User: The target is an HTH hxlR-type domain-containing protein from Acidiplasma.

Target sequence: MESDKRFQELINQINGKWDLIIVNMLKTGEFHFNELLKNINGITPKALSDSLKKLLAHGIIQKDIKNINPVNIVYKLTEKGNALINPINSLVNWQIQCDKKR

Starting antibody Fv, with VH and VL each numbered sequentially: VH: QVQLVQSGAEVKKPGSSVKVSCKASGGIISYYVISWVRQAPGQGLEWMGWIVNILGLQNYAQKFQGRVIITADESSNTAYMELNSLKSEDTAVYYCAKLYSPDPENYDILSGNGLDIWGQGTMVTVSS VL: DIVLTQTPLSLPVSLGDQASISCRSSQSVVASNGDTLLHWYLQKPGQSPKLLIYKVSNRFSGVPDRFSGSGSGTDFTLKISRVEAEDLGVYFCSQVGEYLTHTFGAGTKLELK

Here is the predicted structure of the unmutated complex.
Amino acid sequence: MESDKRFQELINQINGKWDLIIVNMLKTGEFHFNELLKNINGITPKALSDSLKKLLAHGIIQKDIKNINPVNIVYKLTEKGNALINPINSLVNWQIQCDKKR
Amino acid sequence: QVQLVQSGAEVKKPGSSVKVSCKASGGIISYYVISWVRQAPGQGLEWMGWIVNILGLQNYAQKFQGRVIITADESSNTAYMELNSLKSEDTAVYYCAKLYSPDPENYDILSGNGLDIWGQGTMVTVSS
Amino acid sequence: DIVLTQTPLSLPVSLGDQASISCRSSQSVVASNGDTLLHWYLQKPGQSPKLLIYKVSNRFSGVPDRFSGSGSGTDFTLKISRVEAEDLGVYFCSQVGEYLTHTFGAGTKLELK
Repeated sequence: MESDKRFQELINQINGKWDLIIVNMLKTGEFHFNELLKNINGITPKALSDSLKKLLAHGIIQKDIKNINPVNIVYKLTEKGNALINPINSLVNWQIQCDKKR
Repeated sequence: QVQLVQSGAEVKKPGSSVKVSCKASGGIISYYVISWVRQAPGQGLEWMGWIVNILGLQNYAQKFQGRVIITADESSNTAYMELNSLKSEDTAVYYCAKLYSPDPENYDILSGNGLDIWGQGTMVTVSS
Repeated sequence: DIVLTQTPLSLPVSLGDQASISCRSSQSVVASNGDTLLHWYLQKPGQSPKLLIYKVSNRFSGVPDRFSGSGSGTDFTLKISRVEAEDLGVYFCSQVGEYLTHTFGAGTKLELK
């Protein structure tokens, strides 16, 4: 089905365990690699690197060069990445509604 | 106790290419800034470029731009330096070296400290 | 481009002498965060270079306290208070600049008289 194919294409961009967690973290601003590593509980450097490479490749995040001496690189959301925040909030709201029935 | 072990000596003809390997033990090479530095016989040290694979970043000295390719392979825990279009003046010992990171809580892994761990060097001889 | 000029190029000594090696930079080596990114290495014959001093004056782990670094601006000095046989070899200063580029001085050979 065409709708199933488009959903699969969407999921291929963000289906990793850490992909949306990273996007959600970046809604508050820009972060260094090691800041993301420290602030995302349970993530390994490899898992973080793989997620960041994937998100970069799909244009969801970008590297921003803050300084060239010393070199200072941060990650931030692109316009496409910022557009994911409302869908993420909808998923969080769904979870909150489920918890209210308790 | 990180160690860097390089591939063996090579003899090459002008116009050919060489690919030197640098395998890490006691650490994961993708987490380090790995520089390549060469030393012609009886001469000083010359920086060629670096890679930090975990960040997907590399940089090359202007002199070598277009001739050098620096890569890393995570599965083999090995960095590589490939130098193309070899000339006799490329005869040198080639070193890989790791950037020193003294603070494990440092959020900027590209700090400008010195090179604390060096491979043993790989002699590349370019002769007609 | 930054040029590092080392003097002297050869420094003959007797064991127990004090030794002093100069490194002059053609430009400031101070990064935007205030760090002065000037380092010193020793290369013994047939060996890889070894880091001695990083960021002007910080002794790397295992480096004896007879080694000291100093300087500011464009003028830097490495001192050895009492030369031992294991200190013989070639000393390089280096700097780190934009985009983590490295430059090395030509070296100073510390050798016996």

Advisor: All structures here are computed, and every effect on binding is inferred from those models rather than measured.

User: What does VL N33->E do?

Advisor: The modelled interaction gets much weaker. In the parent sequence, this CDR-L1 asparagine rests against target P70. The mutant has no reliable predicted placement, so contacts cannot explain the loss, though the longer side chain may fit poorly beside that loop.

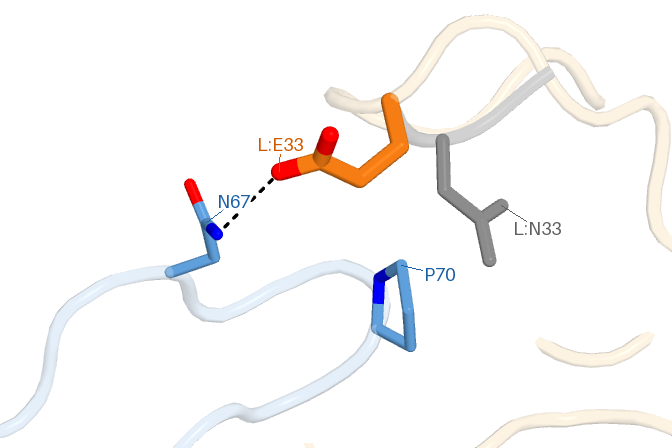
VL N33->E near target N67 and P70, with the old side chain gray, the new one orange and the target's residues blue. Throughout, dashed lines are the polar contacts of just the one model drawn; the description keeps to bonds found in a majority of the models.

User: How about VH I109->T, in CDR-H3?

Advisor: The modelled interface improves, and this mutant becomes the parent sequence. Isoleucine only grazes target N34, whereas threonine lies against target P70 and hydrogen-bonds to target N72. Its neighbors rearrange too: VH E105 gains a backbone hydrogen bond with target N34, and VH D108 bonds to the backbone of target F33. VH Y107 leaves target H32, E35 and K38 and meets F33. A small side chain with a hydroxyl seems to help seat the whole loop.

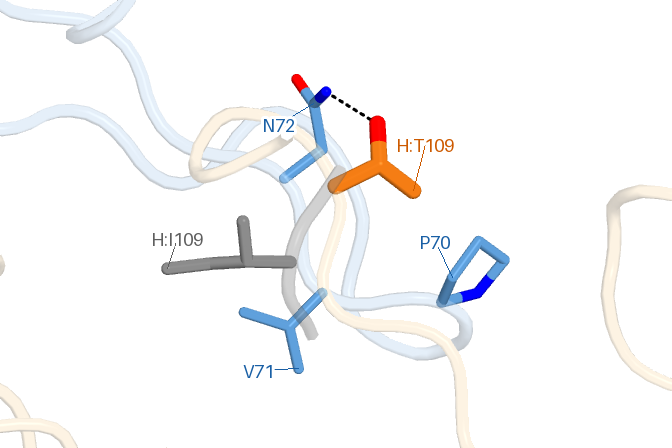
VH I109->T with target P70, V71 and N72, the old binder overlaid on the new pose.

User: And VH D108->K, next door?

Advisor: This mutant is predicted to bind more weakly, so aspartate stays. VH D108 touches target H32 and N34, hydrogen-bonds to the backbone of target F33 and N34, and has a backbone bond with target N72. Lysine keeps only contact and a backbone bond with N34, while VH E105, Y107 and T109 also lose contacts. A short carboxylate can accept hydrogen bonds from backbone NH groups, which lysine's amine cannot, and that probably matters here.

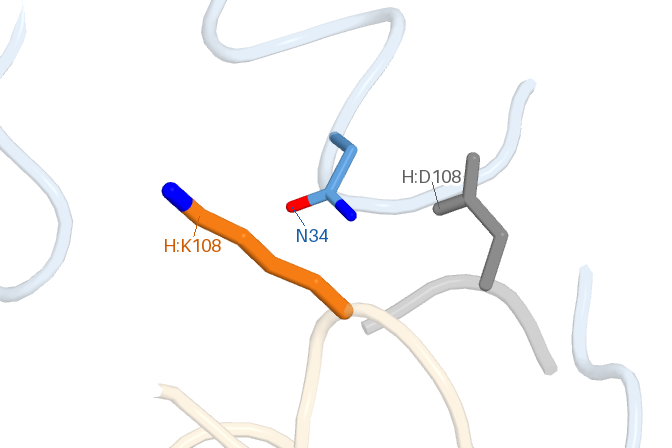
VH D108->K beside target N34, with the old binder superimposed on the new pose.

User: What happens with VL S32->G + VL N33->D?

Advisor: The modelled interaction is essentially unchanged, and the parent sequence is retained. Glycine gives up serine's hydrogen bonds to target N67 and the backbone of target N69, but the backbone-to-backbone bond with N69 survives. Aspartate sits against target P70 as asparagine does. In this pairing the serine hydroxyl looks dispensable, and negative charge alone seems unlikely to explain the result for VL N33->E.

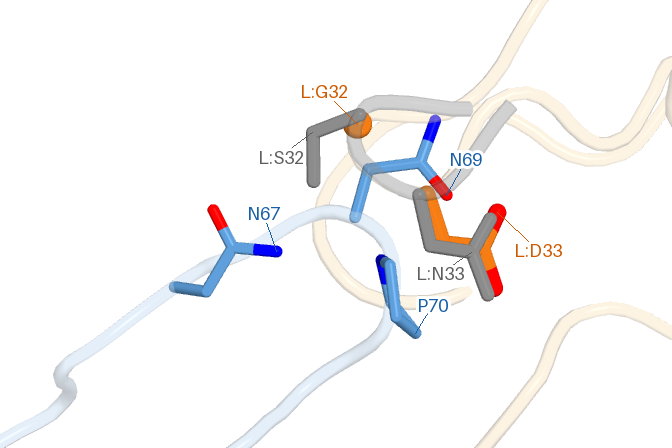
VL S32->G + VL N33->D with target N67, N69 and P70.

User: What about VH T109->I + VH S111->G?

Advisor: The modelled interface deteriorates sharply, and neither edit is kept. Isoleucine loses threonine's contact with target P70 and its bond to target N72. VH Y107 swings from target F33 back to H32 and E35, and the backbone bonds of VH G56 and E105 disappear, although VH P104 gains one with target N34. VH 111 only brushes target P70 as either residue. The earlier single edit suggests that losing threonine contributes, but glycine could add to the cost by loosening the loop.

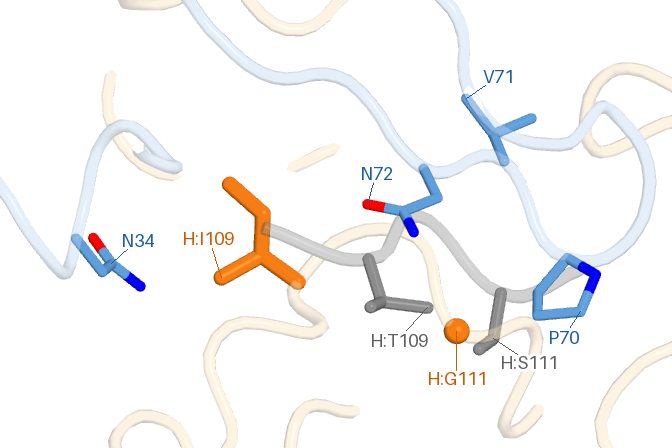
VH T109->I + VH S111->G among target N34, P70, V71 and N72.

User: How does VH D108->F fare?

Advisor: Predicted binding is weaker, so the parent sequence stands. The ring reaches target F33 but forms none of aspartate's hydrogen bonds. Backbone bonds from VH G56 to target K63 and from VH E105 to target N34 also go. VH E74 no longer sits near the like-charged target D50, yet that relief does not compensate. Together with lysine, this suggests that the site needs a compact hydrogen-bond acceptor.

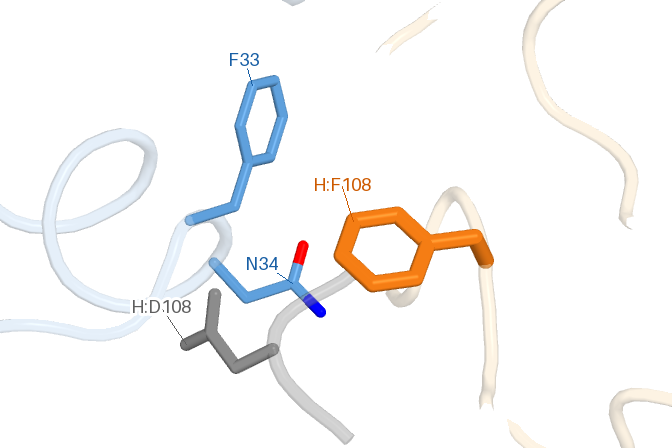
VH D108->F with target F33 and N34, the old binder laid over the new pose.

User: What is the effect of VL Y99->K, in CDR-L3?

Advisor: The mutant is predicted to bind far more weakly and is set aside. Tyrosine lies against target I65 and I68, and its backbone bonds to that of I68. Lysine preserves the backbone bond but loses the contact with both isoleucines. A flexible, charged side chain is probably a poor cover for this nonpolar surface.

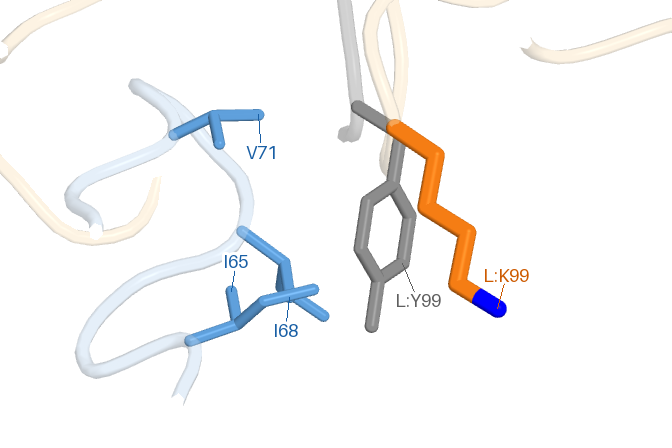
VL Y99->K near target I65, I68 and V71.

User: And VH N53->S, in CDR-H2?

Advisor: The modelled interface holds about level, and the edit is not carried forward. Asparagine makes only glancing contact with target S49, while the serine mutant shows a backbone hydrogen bond with target K53. Either small polar side chain appears acceptable.

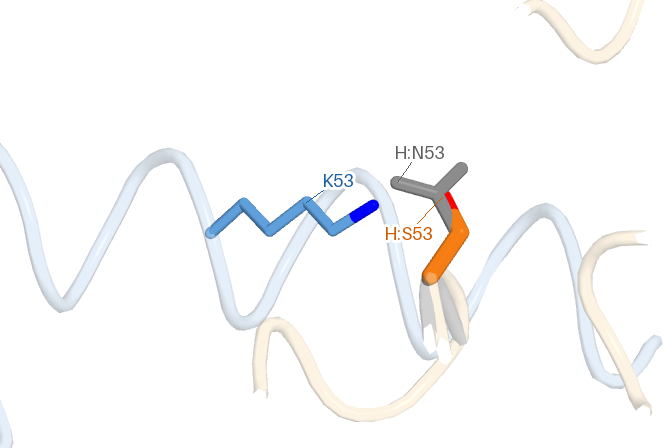
VH N53->S beside target K53.

User: What comes of VH I54->L + VL L100->I?

Advisor: The modelled interaction gets stronger, and both edits enter the parent sequence. VH L54 keeps isoleucine's contacts with target F33, P45 and S49, including the backbone bond to S49. At VL 100, leucine scarcely reaches target I68 and V71, whereas isoleucine settles against V71, as VL Y99 now does too. Closer nonpolar packing around V71 is a plausible reason, but the edits come together, so neither can take the credit alone.

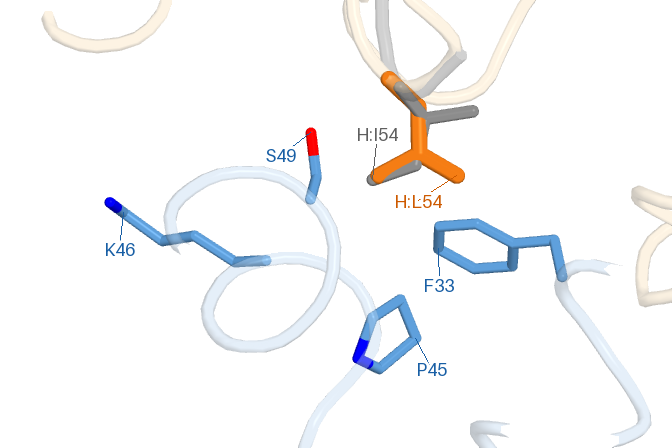
VH I54->L with target F33, P45, K46 and S49.

User: What does VH Y107->F change?

Advisor: This mutant is predicted to bind more tightly and takes over as the parent sequence. Both rings contact target F33 and N34. Phenylalanine gives up tyrosine's contact with target L37 and a backbone bond with N34, but reaches target P45. Without the hydroxyl, the ring may sit more comfortably on the nonpolar patch of F33 and P45, which VH L54 also covers.

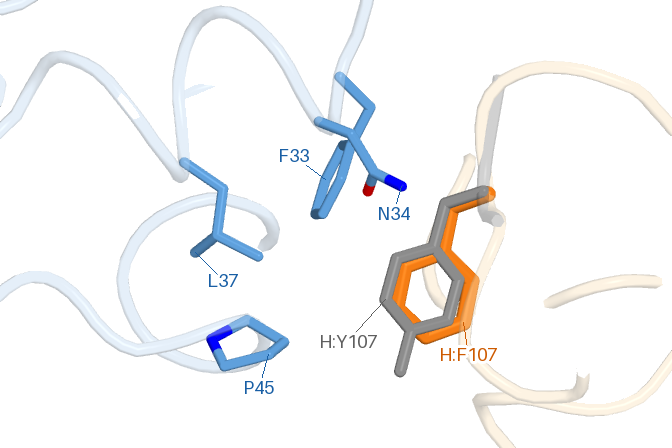
VH Y107->F among target F33, N34, L37 and P45.

User: What does VL Y99->K do in this newer parent sequence?

Advisor: Again the modelled interface deteriorates greatly, so tyrosine remains. Lysine touches target I68 and keeps the backbone bond there, but loses tyrosine's contacts with target I65 and V71. VL S32 also loses its bond to target N67, and the backbone bond of VH D108 moves from target N72 to I73. The same outcome in two backgrounds points to the ring's nonpolar coverage as important.

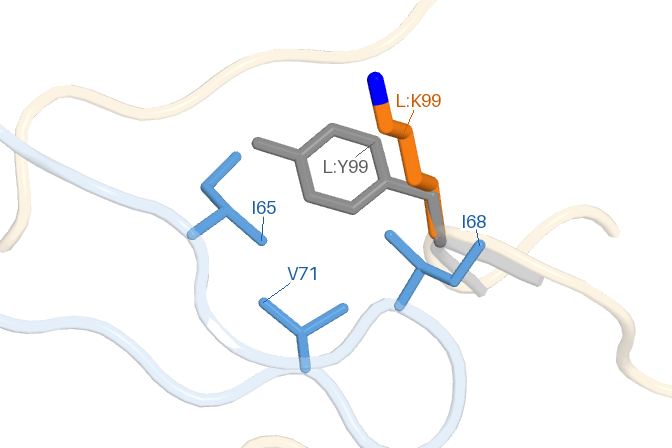
VL Y99->K in the newer parent sequence, with target I65, I68 and V71.

User: How about VL I100->V?

Advisor: The modelled interaction weakens, and isoleucine is kept. Valine still contacts target V71, but VL Y99 shifts from V71 to target I68, while VH F107 gains a backbone bond with target N34. The contacts explain this only partly. Isoleucine's extra carbon may fill the space better and help hold the tyrosine against V71.

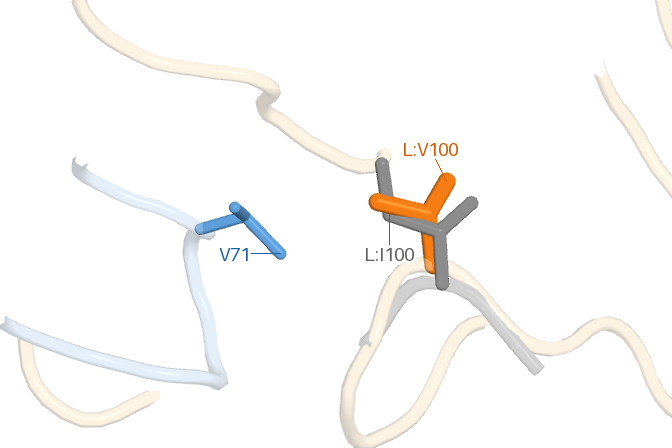
VL I100->V next to target V71.

User: And VH L54->P + VH S111->T?

Advisor: Predicted binding becomes much weaker, and the parent sequence is unchanged. VH L54 normally covers target F33, P45 and S49 and has a backbone bond with S49, while VH S111 just skims target P70. The mutant cannot be placed with confidence, so its contacts are unknown. Proline lacks a backbone NH and could distort CDR-H2, but an effect of threonine cannot be ruled out.

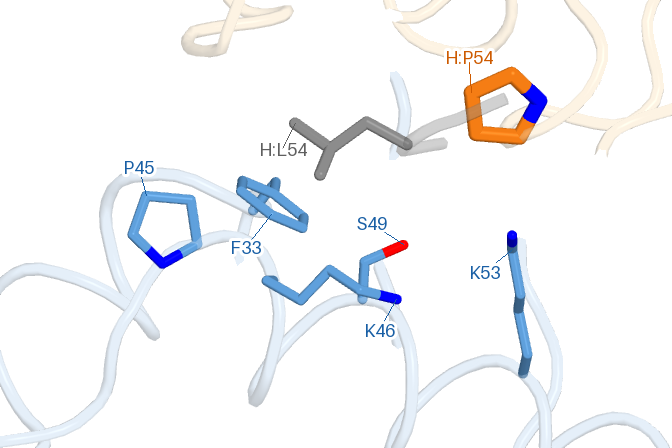
VH L54->P + VH S111->T, shown at VH 54 with target F33, P45, K46, S49 and K53.

User: What happens with VL Y99->G?

Advisor: The modelled interface deteriorates severely, and the edit is dropped. Glycine hardly reaches target V71 and loses both the contact with target I65 and the backbone bond with target I68. VH D108 and T109 lose their bonds to target N72, with D108 pairing with the backbone of target I73 instead, and VL S32 lets go of target N67. Since lysine and glycine both cost so much, the tyrosine likely supplies packing that also steadies the neighboring loops.

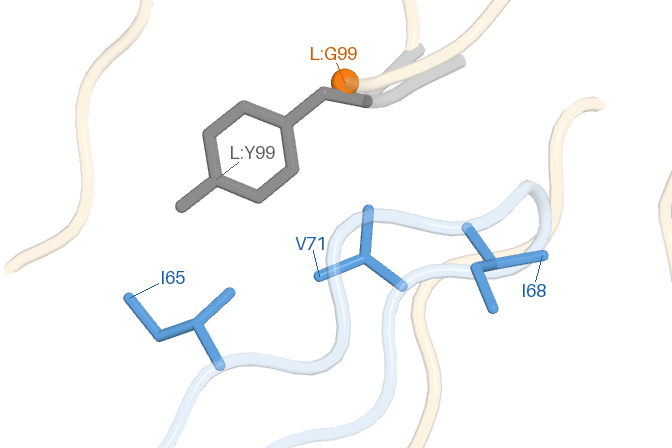
VL Y99->G with target I65, I68 and V71.

User: Which design comes out best, and what does this target want from a binder?

Advisor: The best carries VH I54->L + VH Y107->F + VH I109->T + VL L100->I. It is predicted to bind much more tightly than the starting design, with a confidently modelled interface.

Its sequence is: VH: QVQLVQSGAEVKKPGSSVKVSCKASGGIISYYVISWVRQAPGQGLEWMGWIVNLLGLQNYAQKFQGRVIITADESSNTAYMELNSLKSEDTAVYYCAKLYSPDPENFDTLSGNGLDIWGQGTMVTVSS VL: DIVLTQTPLSLPVSLGDQASISCRSSQSVVASNGDTLLHWYLQKPGQSPKLLIYKVSNRFSGVPDRFSGSGSGTDFTLKISRVEAEDLGVYFCSQVGEYITHTFGAGTKLELK

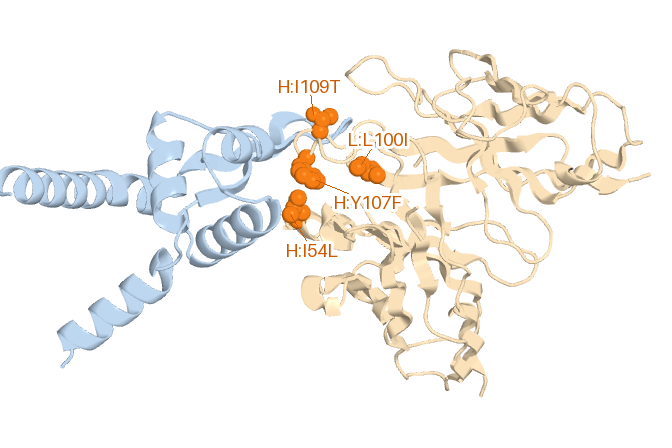
The whole final complex, with the target pale blue, the binder pale orange and the side chains that differ from the start as orange spheres.

The predictions favor covering two nonpolar patches. Target F33 and P45 suit phenylalanine at VH 107 and a branched aliphatic residue such as leucine at VH 54. Target I65 and V71 suit the tyrosine ring at VL 99, with isoleucine preferred to valine at VL 100.

Between these patches, the models favor short polar side chains: aspartate at VH 108 for the backbone of target F33 and N34, and threonine at VH 109 for target N72. Backbone bonds from CDR-H2 to target S49 and K63, and from the VL loops to target I68 and N69, complete the interface. A salt bridge from VH E74 to target K46 is also present, though no edit tests it.

Serine at VH 53 and the pair VL G32 and D33 appear tolerated. The predictions argue against lysine or glycine at VL 99, lysine or phenylalanine at VH 108, isoleucine at VH 109 and glutamate at VL 33. Proline at VH 54 is also suspect, although it appears only alongside another edit.